# Mutating a minibinder against McjB

The target is the microcin J25-processing protein McjB C-terminal domain-containing protein from Eubacteriales.

Target sequence: MELETLVRNFRKAIEDAQTNYEPGSFFRKFPTRQCGHTSDMLAQYLIDNGIGPITYVSGTYYGDDPEDSWHHAWLVLDGLVIDITGDQFRYHPAPLTFNIPVYIGPTAEFHRLFEVTPAGCSAHHGLERHWIHYHDLRSWYETILKYLV

Starting binder: QQHLLTAAEIQYIVDSGYLYDYDEELLEELLAQVDAAIARVRSGGGGSSSSSSSEDLSPEDRQTIERSLERARAEVERHLRERRRASSSSSSQ

The two are predicted to dock like this:
Amino acid sequence: MELETLVRNFRKAIEDAQTNYEPGSFFRKFPTRQCGHTSDMLAQYLIDNGIGPITYVSGTYYGDDPEDSWHHAWLVLDGLVIDITGDQFRYHPAPLTFNIPVYIGPTAEFHRLFEVTPAGCSAHHGLERHWIHYHDLRSWYETILKYLV
Amino acid sequence: QQHLLTAAEIQYIVDSGYLYDYDEELLEELLAQVDAAIARVRSGGGGSSSSSSSEDLSPEDRQTIERSLERARAEVERHLRERRRASSSSSSQ
Repeated sequence: MELETLVRNFRKAIEDAQTNYEPGSFFRKFPTRQCGHTSDMLAQYLIDNGIGPITYVSGTYYGDDPEDSWHHAWLVLDGLVIDITGDQFRYHPAPLTFNIPVYIGPTAEFHRLFEVTPAGCSAHHGLERHWIHYHDLRSWYETILKYLV
Repeated sequence: QQHLLTAAEIQYIVDSGYLYDYDEELLEELLAQVDAAIARVRSGGGGSSSSSSSEDLSPEDRQTIERSLERARAEVERHLRERRRASSSSSSQ
């Protein structure tokens, strides 16, 4: 199955699950503030489908006020950015405005706004890297798989 | 039961939006981990004991890691202040 189809289907599965879950759950908050969780689970899905090597990227945008910062995370595969939560910023004022639910392409100006340190880029080998978050991530991942046909 | 977090793991947690879901207790635990990581970098022991060593970091690389950890610390403190304010305001009912 092609990369774009896998990525779009994964995002759609999360959206299809949303109405079945309580307010405040991962599925109801998605995509807002869920960029890290979603990127981790998407990386697992791509790995399970034989796609890799996957790089996890995270960074912070700092506005004019140091108390006004915004976090974001996405994946990189062979120089392509894969971002299925960038539209969490769809209502954000410029310059962070971004309204593309599934982005697959070269690094956009939007992604360049985030300060990414060398430590903020790492190879992704699956959800087991998350000893603190593993059980929640695994449970949500298995739920998402049920919504994939 | 806590594992020592590396600078890379701290940066990952802070920059990826996981902090929004952390309660006050978990943020306090993370802050302690960040302080421990800063102390390790300042003492010249490198950041990681669980992977290939970065003990031979250049002074420039060590300073860069230290600055990154200090920025991460500021973010953790910001989230902790927000949680404490939220807890305070809800107790008046």

All structures and binding outcomes here were predicted by computer, not measured in an experiment.

## Trial 1: Y20V, D21E and E75Y

With Y20V, D21E and E75Y, the binder was predicted to bind far worse than the starting baseline, and it could not be placed reliably. In the loop after helix 1, Y20 had rested against target R33 and H71, while D21 paired with target K29 and hydrogen-bonded to H37. E75, in helix 3, had bonded to target S69. Valine shortens one side chain and glutamate lengthens another, so either may have spoiled the loop's fit.

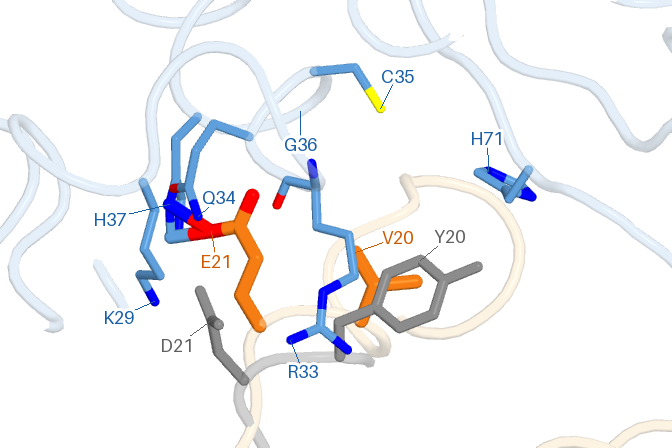
D21E and Y20V near target K29, R33, H37 and H71, with old side chains gray, new ones orange and target residues blue. The close-ups each come from a single predicted structure, whose polar contacts are dashed; the text follows the consensus of the predictions, so the two can differ.

## Trial 2: D15E and Y20K

D15E with Y20K gave far worse predicted binding and no dependable pose. D15, in helix 1, had lain against target strand residues S58 and G59 and hydrogen-bonded to T60. Glutamate pushes its charge farther out, while lysine at position 20 may be repelled by target R33.

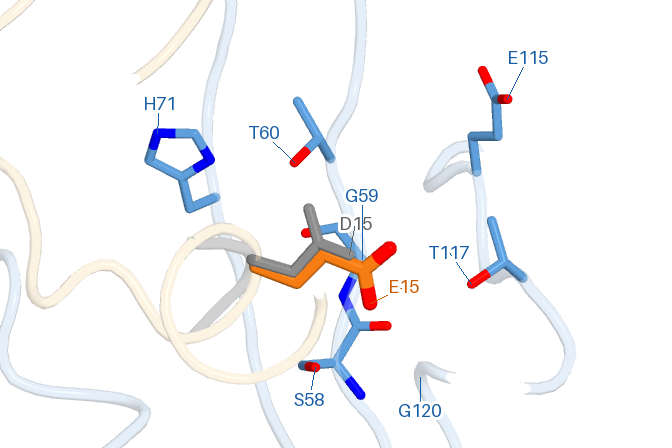
D15E overlaid on the earlier pose, near target S58, G59 and T60.

## Trial 3: Y12E, D15R and D21N

Y12E, D15R and D21N were together predicted to bind far worse, leaving the pose uncertain. Y12, in helix 1, had hydrogen-bonded to target D40 and H130 and touched Y56. Glutamate would set like charges together at target D40, arginine might crowd the strand, and asparagine cannot keep the salt bridge to target K29.

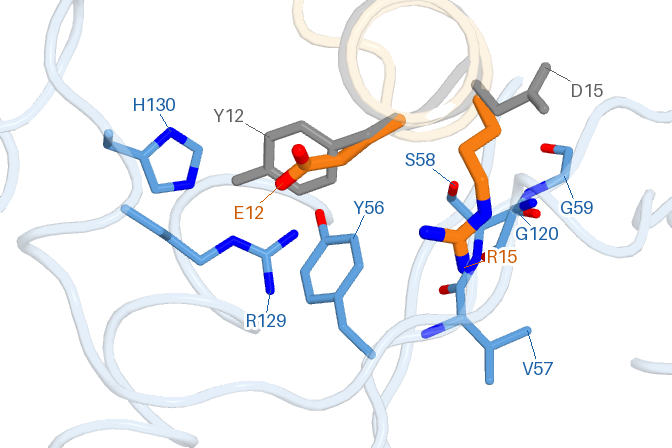
D15R and Y12E overlaid on the earlier pose, near target Y56, S58, G59 and H130.

## Trial 4: A8L and E75R

The A8L and E75R variant was predicted to bind worse. A8, in helix 1, had grazed target A119, and E75 had met target S69 and H71; neither replacement held a lasting contact. The binder shifted and Y12 lost target D40 and Y56, which may have outweighed new contacts elsewhere.

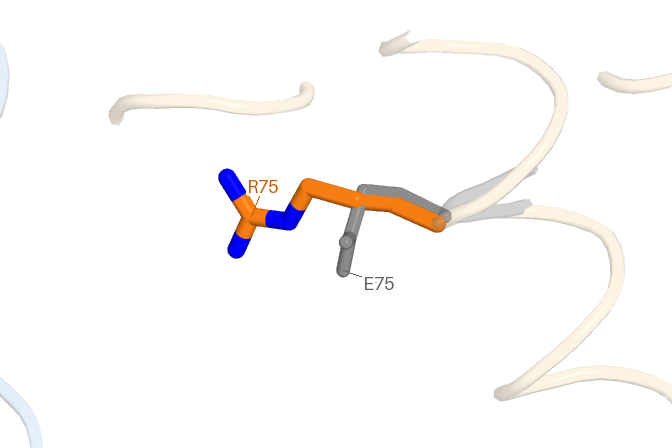
E75R, with the old binder overlaid on the new pose.

## Trial 5: Y22M and H79N

Predicted binding was far worse with Y22M and H79N, and no trustworthy pose emerged. Loop residue Y22 had leaned on and hydrogen-bonded to target H133, while H79, in helix 3, had bonded to target H71. Methionine lacks tyrosine's ring and hydroxyl, and asparagine may fall short of its partner.

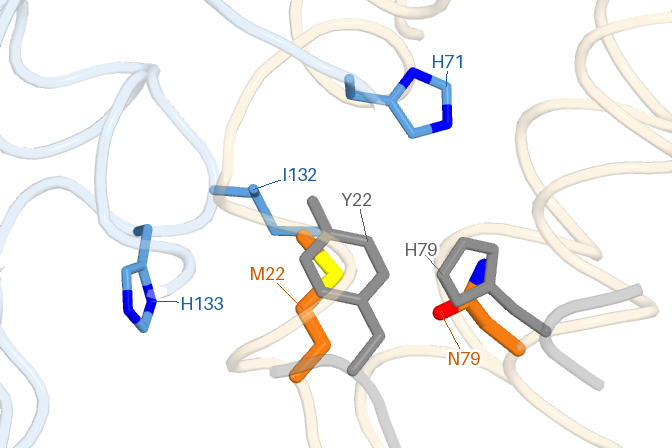
Y22M and H79N near target H71, I132 and H133.

## Trial 6: Q2F and T64R

Q2F and T64R produced a binder predicted to bind better, which became the baseline. Neither original residue had a stable contact. F2, in the N-terminal loop, now lay against target I132, and binder Y12 and I13 gained contact with target W131. R64, in helix 3, found no regular partner. Covering this hydrophobic patch is a plausible explanation, though F2 was not tested alone.

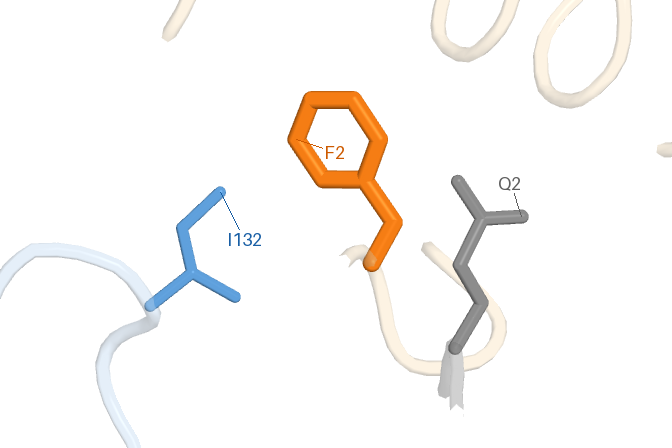
Q2F beside target I132, with the old binder overlaid on the new pose.

## Trial 7: A8Q and G17Q

Adding A8Q and G17Q made predicted binding worse. Q8 reached target A119 and the C121 backbone, where alanine had held nothing steadily. Loop residue G17 had only brushed target R33 and H71, whereas Q17 hydrogen-bonded to target Q88 and the backbone of Q34, C35 and H71. However, binder S16 lost its packing against target Y56, and Y20 against target H71. New hydrogen bonds may not repay disturbed packing.

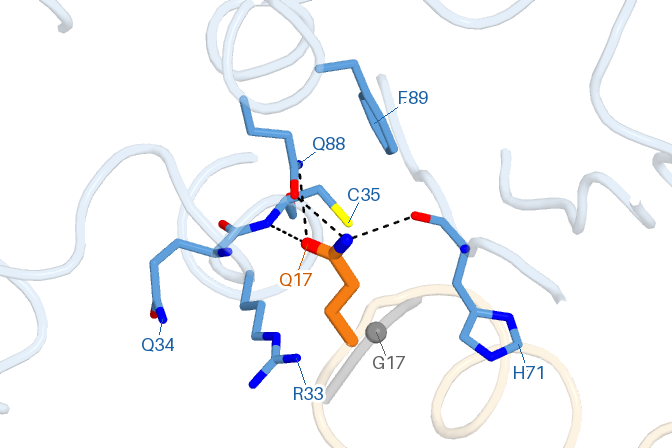
G17Q among target R33, Q34, C35, H71 and Q88.

## Trial 8: G17Q, Y18E and S50N

The combination of G17Q, Y18E and S50N was predicted to bind far worse, with no reliable placement. Loop residue Y18 had nestled against target G36, H37, W131 and H133 and hydrogen-bonded to D40; S50, in a later loop, had no steady partner. Y18E is a likely culprit, since it removes the ring and brings negative charge toward target D40.

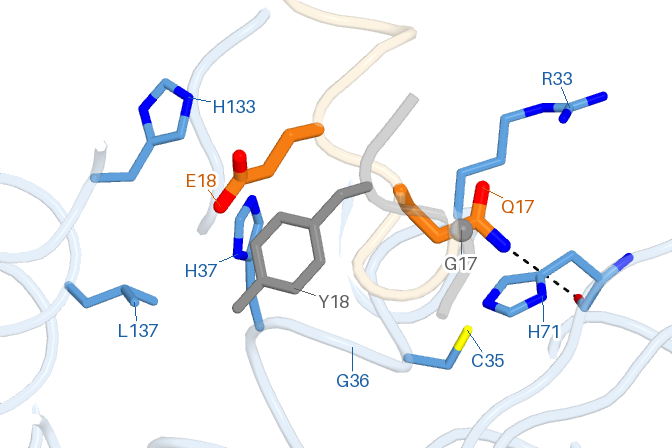
Y18E and G17Q near target R33, G36, H37 and H133.

## Trial 9: Y20R, R71L and R78Y

Y20R, R71L and R78Y led to far worse predicted binding and an unresolved pose. In helix 3, R71 had formed a salt bridge with target E115 and a hydrogen bond to Y62, while R78 had engaged target E67 and S69. Leucine offers no polar group, tyrosine drops the positive charge, and arginine at position 20 would face target R33. Any of these could have contributed.

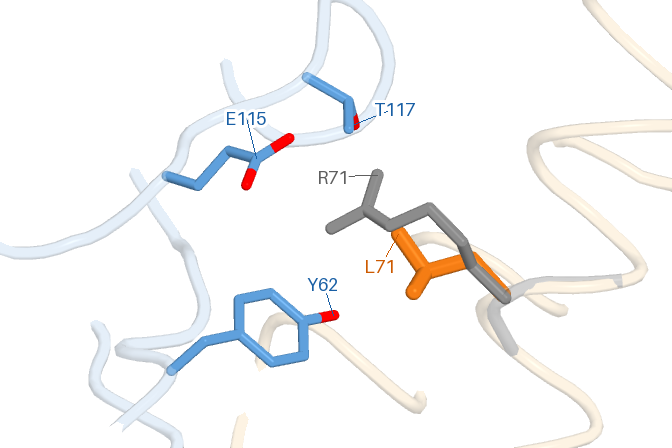
R71L overlaid on the earlier pose, near target Y62, E115 and T117.

## Trial 10: D15Q, S16G and R71H

A binder carrying D15Q, S16G and R71H was predicted to bind better and became the baseline. Q15 kept the hydrogen bond to target T60 and added bonds to S58 and the G59 backbone. Unlike aspartate or glutamate, its neutral amide can both donate and accept, which may suit this strand.

G16 gave up serine's bonds to target Y56 and S58 but kept the backbone bond to target G36. Binder H71 lost the salt bridge to target E115, stayed against Y62 and bonded to S69. The pose also shifted, so the credit cannot be divided.

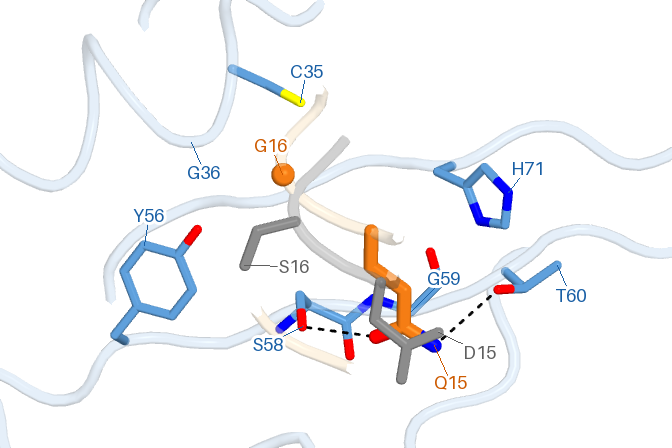
D15Q and S16G near target G36, Y56, S58, G59 and T60.

## Trial 11: Y12H and S68A

Y12H with S68A was again predicted to bind better, and both mutations joined the baseline. H12 preserved tyrosine's hydrogen bond to target D40 and its contacts with Y56 and W131, while its backbone gained a bond to Y56. A68, in helix 3, lightly touched target Y62 and T117, where serine had no lasting contact. Binder L57 and I65 also reached target P118, and R64 reached T117. The smaller side chains may have let both helices settle more snugly.

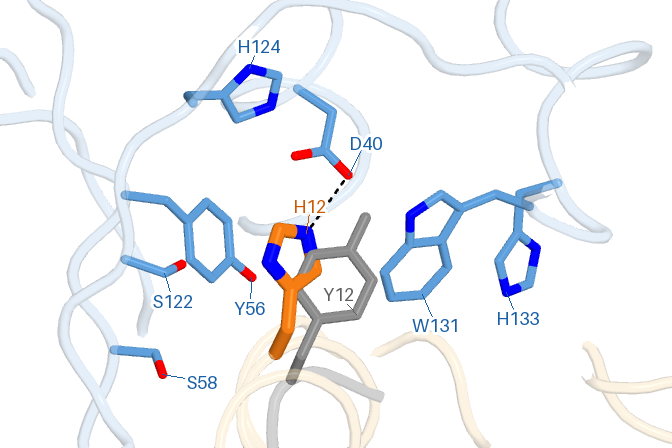
Y12H near target D40, Y56 and W131.

## Trial 12: G16F and E75N

With G16F and E75N, the design was predicted to bind far worse. F16 touched target R33 but lost glycine's backbone bond to target G36, and neighboring Q15 lost contacts with target S58 and G59. N75 dropped glutamate's hydrogen bond to target H71. The bulky ring probably kept helix 1 from sitting close.

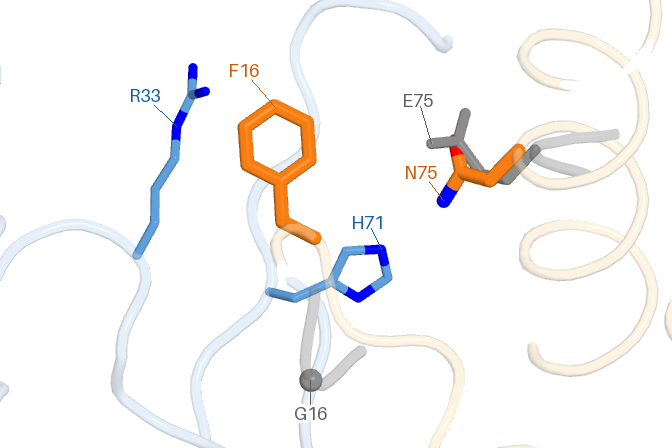
G16F and E75N near target R33 and H71, with the old binder overlaid on the new pose.

## Trial 13: G17Q and S52E

G17Q with S52E left predicted binding about the same, so the baseline stayed. Where glycine had skimmed target R33 and H37, Q17 again bonded to target Q88 and nearby backbone. Loop position 52 had no steady contact before or after. Binder E9 and I13 lost target W131, possibly offsetting the gain.

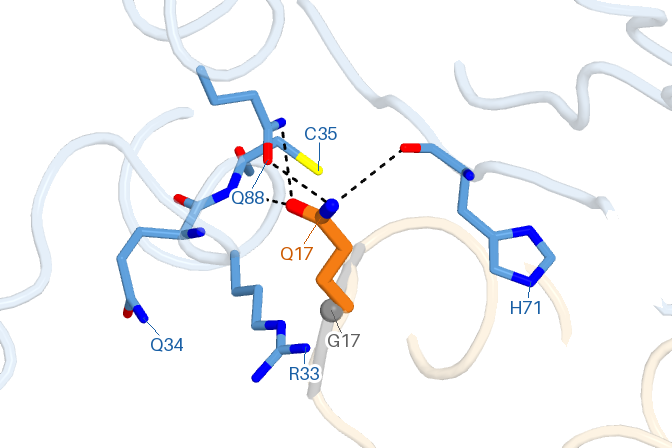
G17Q near target R33, Q34, C35, H71 and Q88.

## Trial 14: Q11L and G17Q

Q11L and G17Q made little difference to predicted binding and were not kept. L11, in helix 1, met target A119 as glutamine had. Q17 bonded to target Q34, C35 and Q88, while binder H3 lost target H130. Once more, added hydrogen bonds brought no evident net benefit.

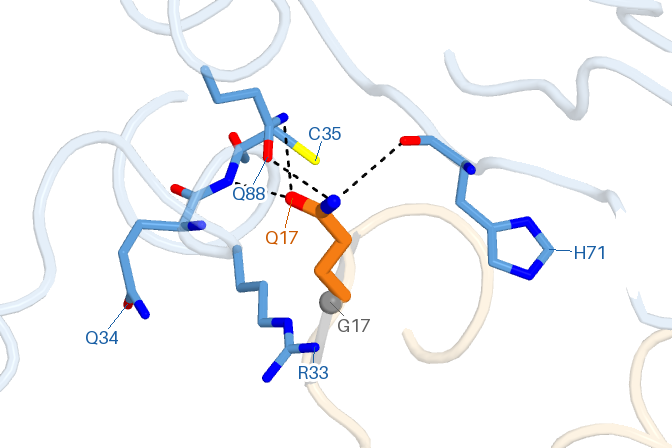
G17Q beside target R33, Q34, C35 and Q88.

## Trial 15: Q11W and Y18T

The Q11W and Y18T variant was predicted to bind far worse and had no credible pose. Tryptophan may be too large beside target A119, which Q11 had touched. Threonine is probably too short to cover target G36, H37 and H133 or reach D40 as Y18 had.

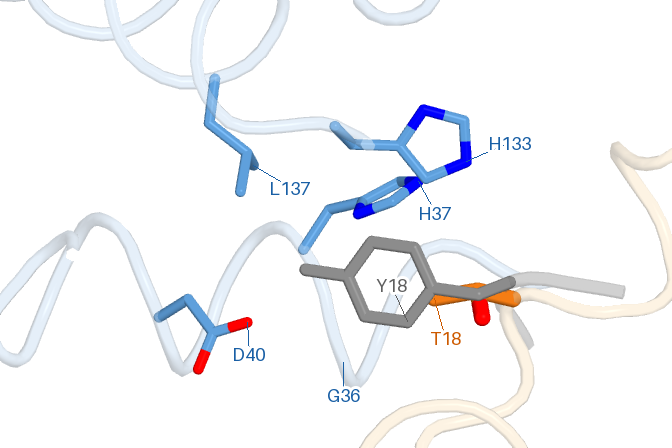
Y18T near target G36, H37, D40 and H133.

## The resulting design

The best design came from trial 11 and carried Q2F, Y12H, D15Q, S16G, T64R, S68A and R71H. It was predicted to bind far better than the starting binder, with a confidently modelled interface.

Final binder: QFHLLTAAEIQHIVQGGYLYDYDEELLEELLAQVDAAIARVRSGGGGSSSSSSSEDLSPEDRQRIERALEHARAEVERHLRERRRASSSSSSQ

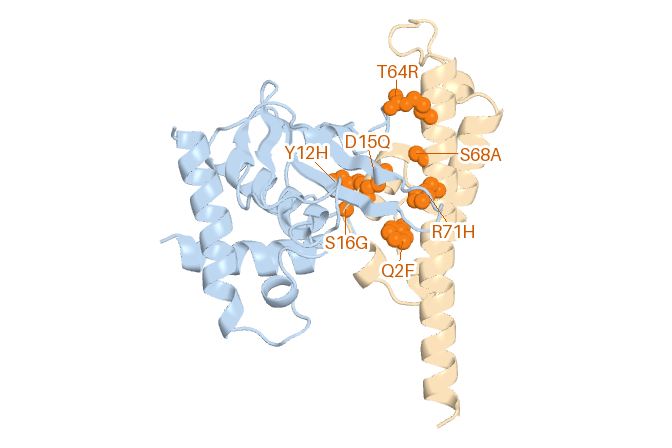
The final complex, with the target pale blue, the binder pale orange and the changed side chains as orange spheres.

## What the predictions favor

Because mutations came in groups, these preferences are inferences. In helix 1, the predictions favored a hydrogen-bonding ring at position 12 for target D40 and Y56, a neutral amide at 15 for target S58 through T60, and a very small residue at 16 beside target G36. In the following loop, they favored keeping Y18 at target D40 and H37, Y20 at target R33, D21 at target K29 and Y22 at target H133.

Around this core, the best design placed hydrophobic F2 and I13 against target I132 and W131, and L57 and I65 against target P118. In helix 3, R64 paired with target E115, binder H71 met target Y62 and S69, and E75 bonded to target H71.

The predictions argued against acids facing target D40, positive charge facing target R33, bulk at binder positions 8 and 16, and replacing the loop tyrosines or E75. Extra hydrogen bonds from position 17 never accompanied a predicted improvement.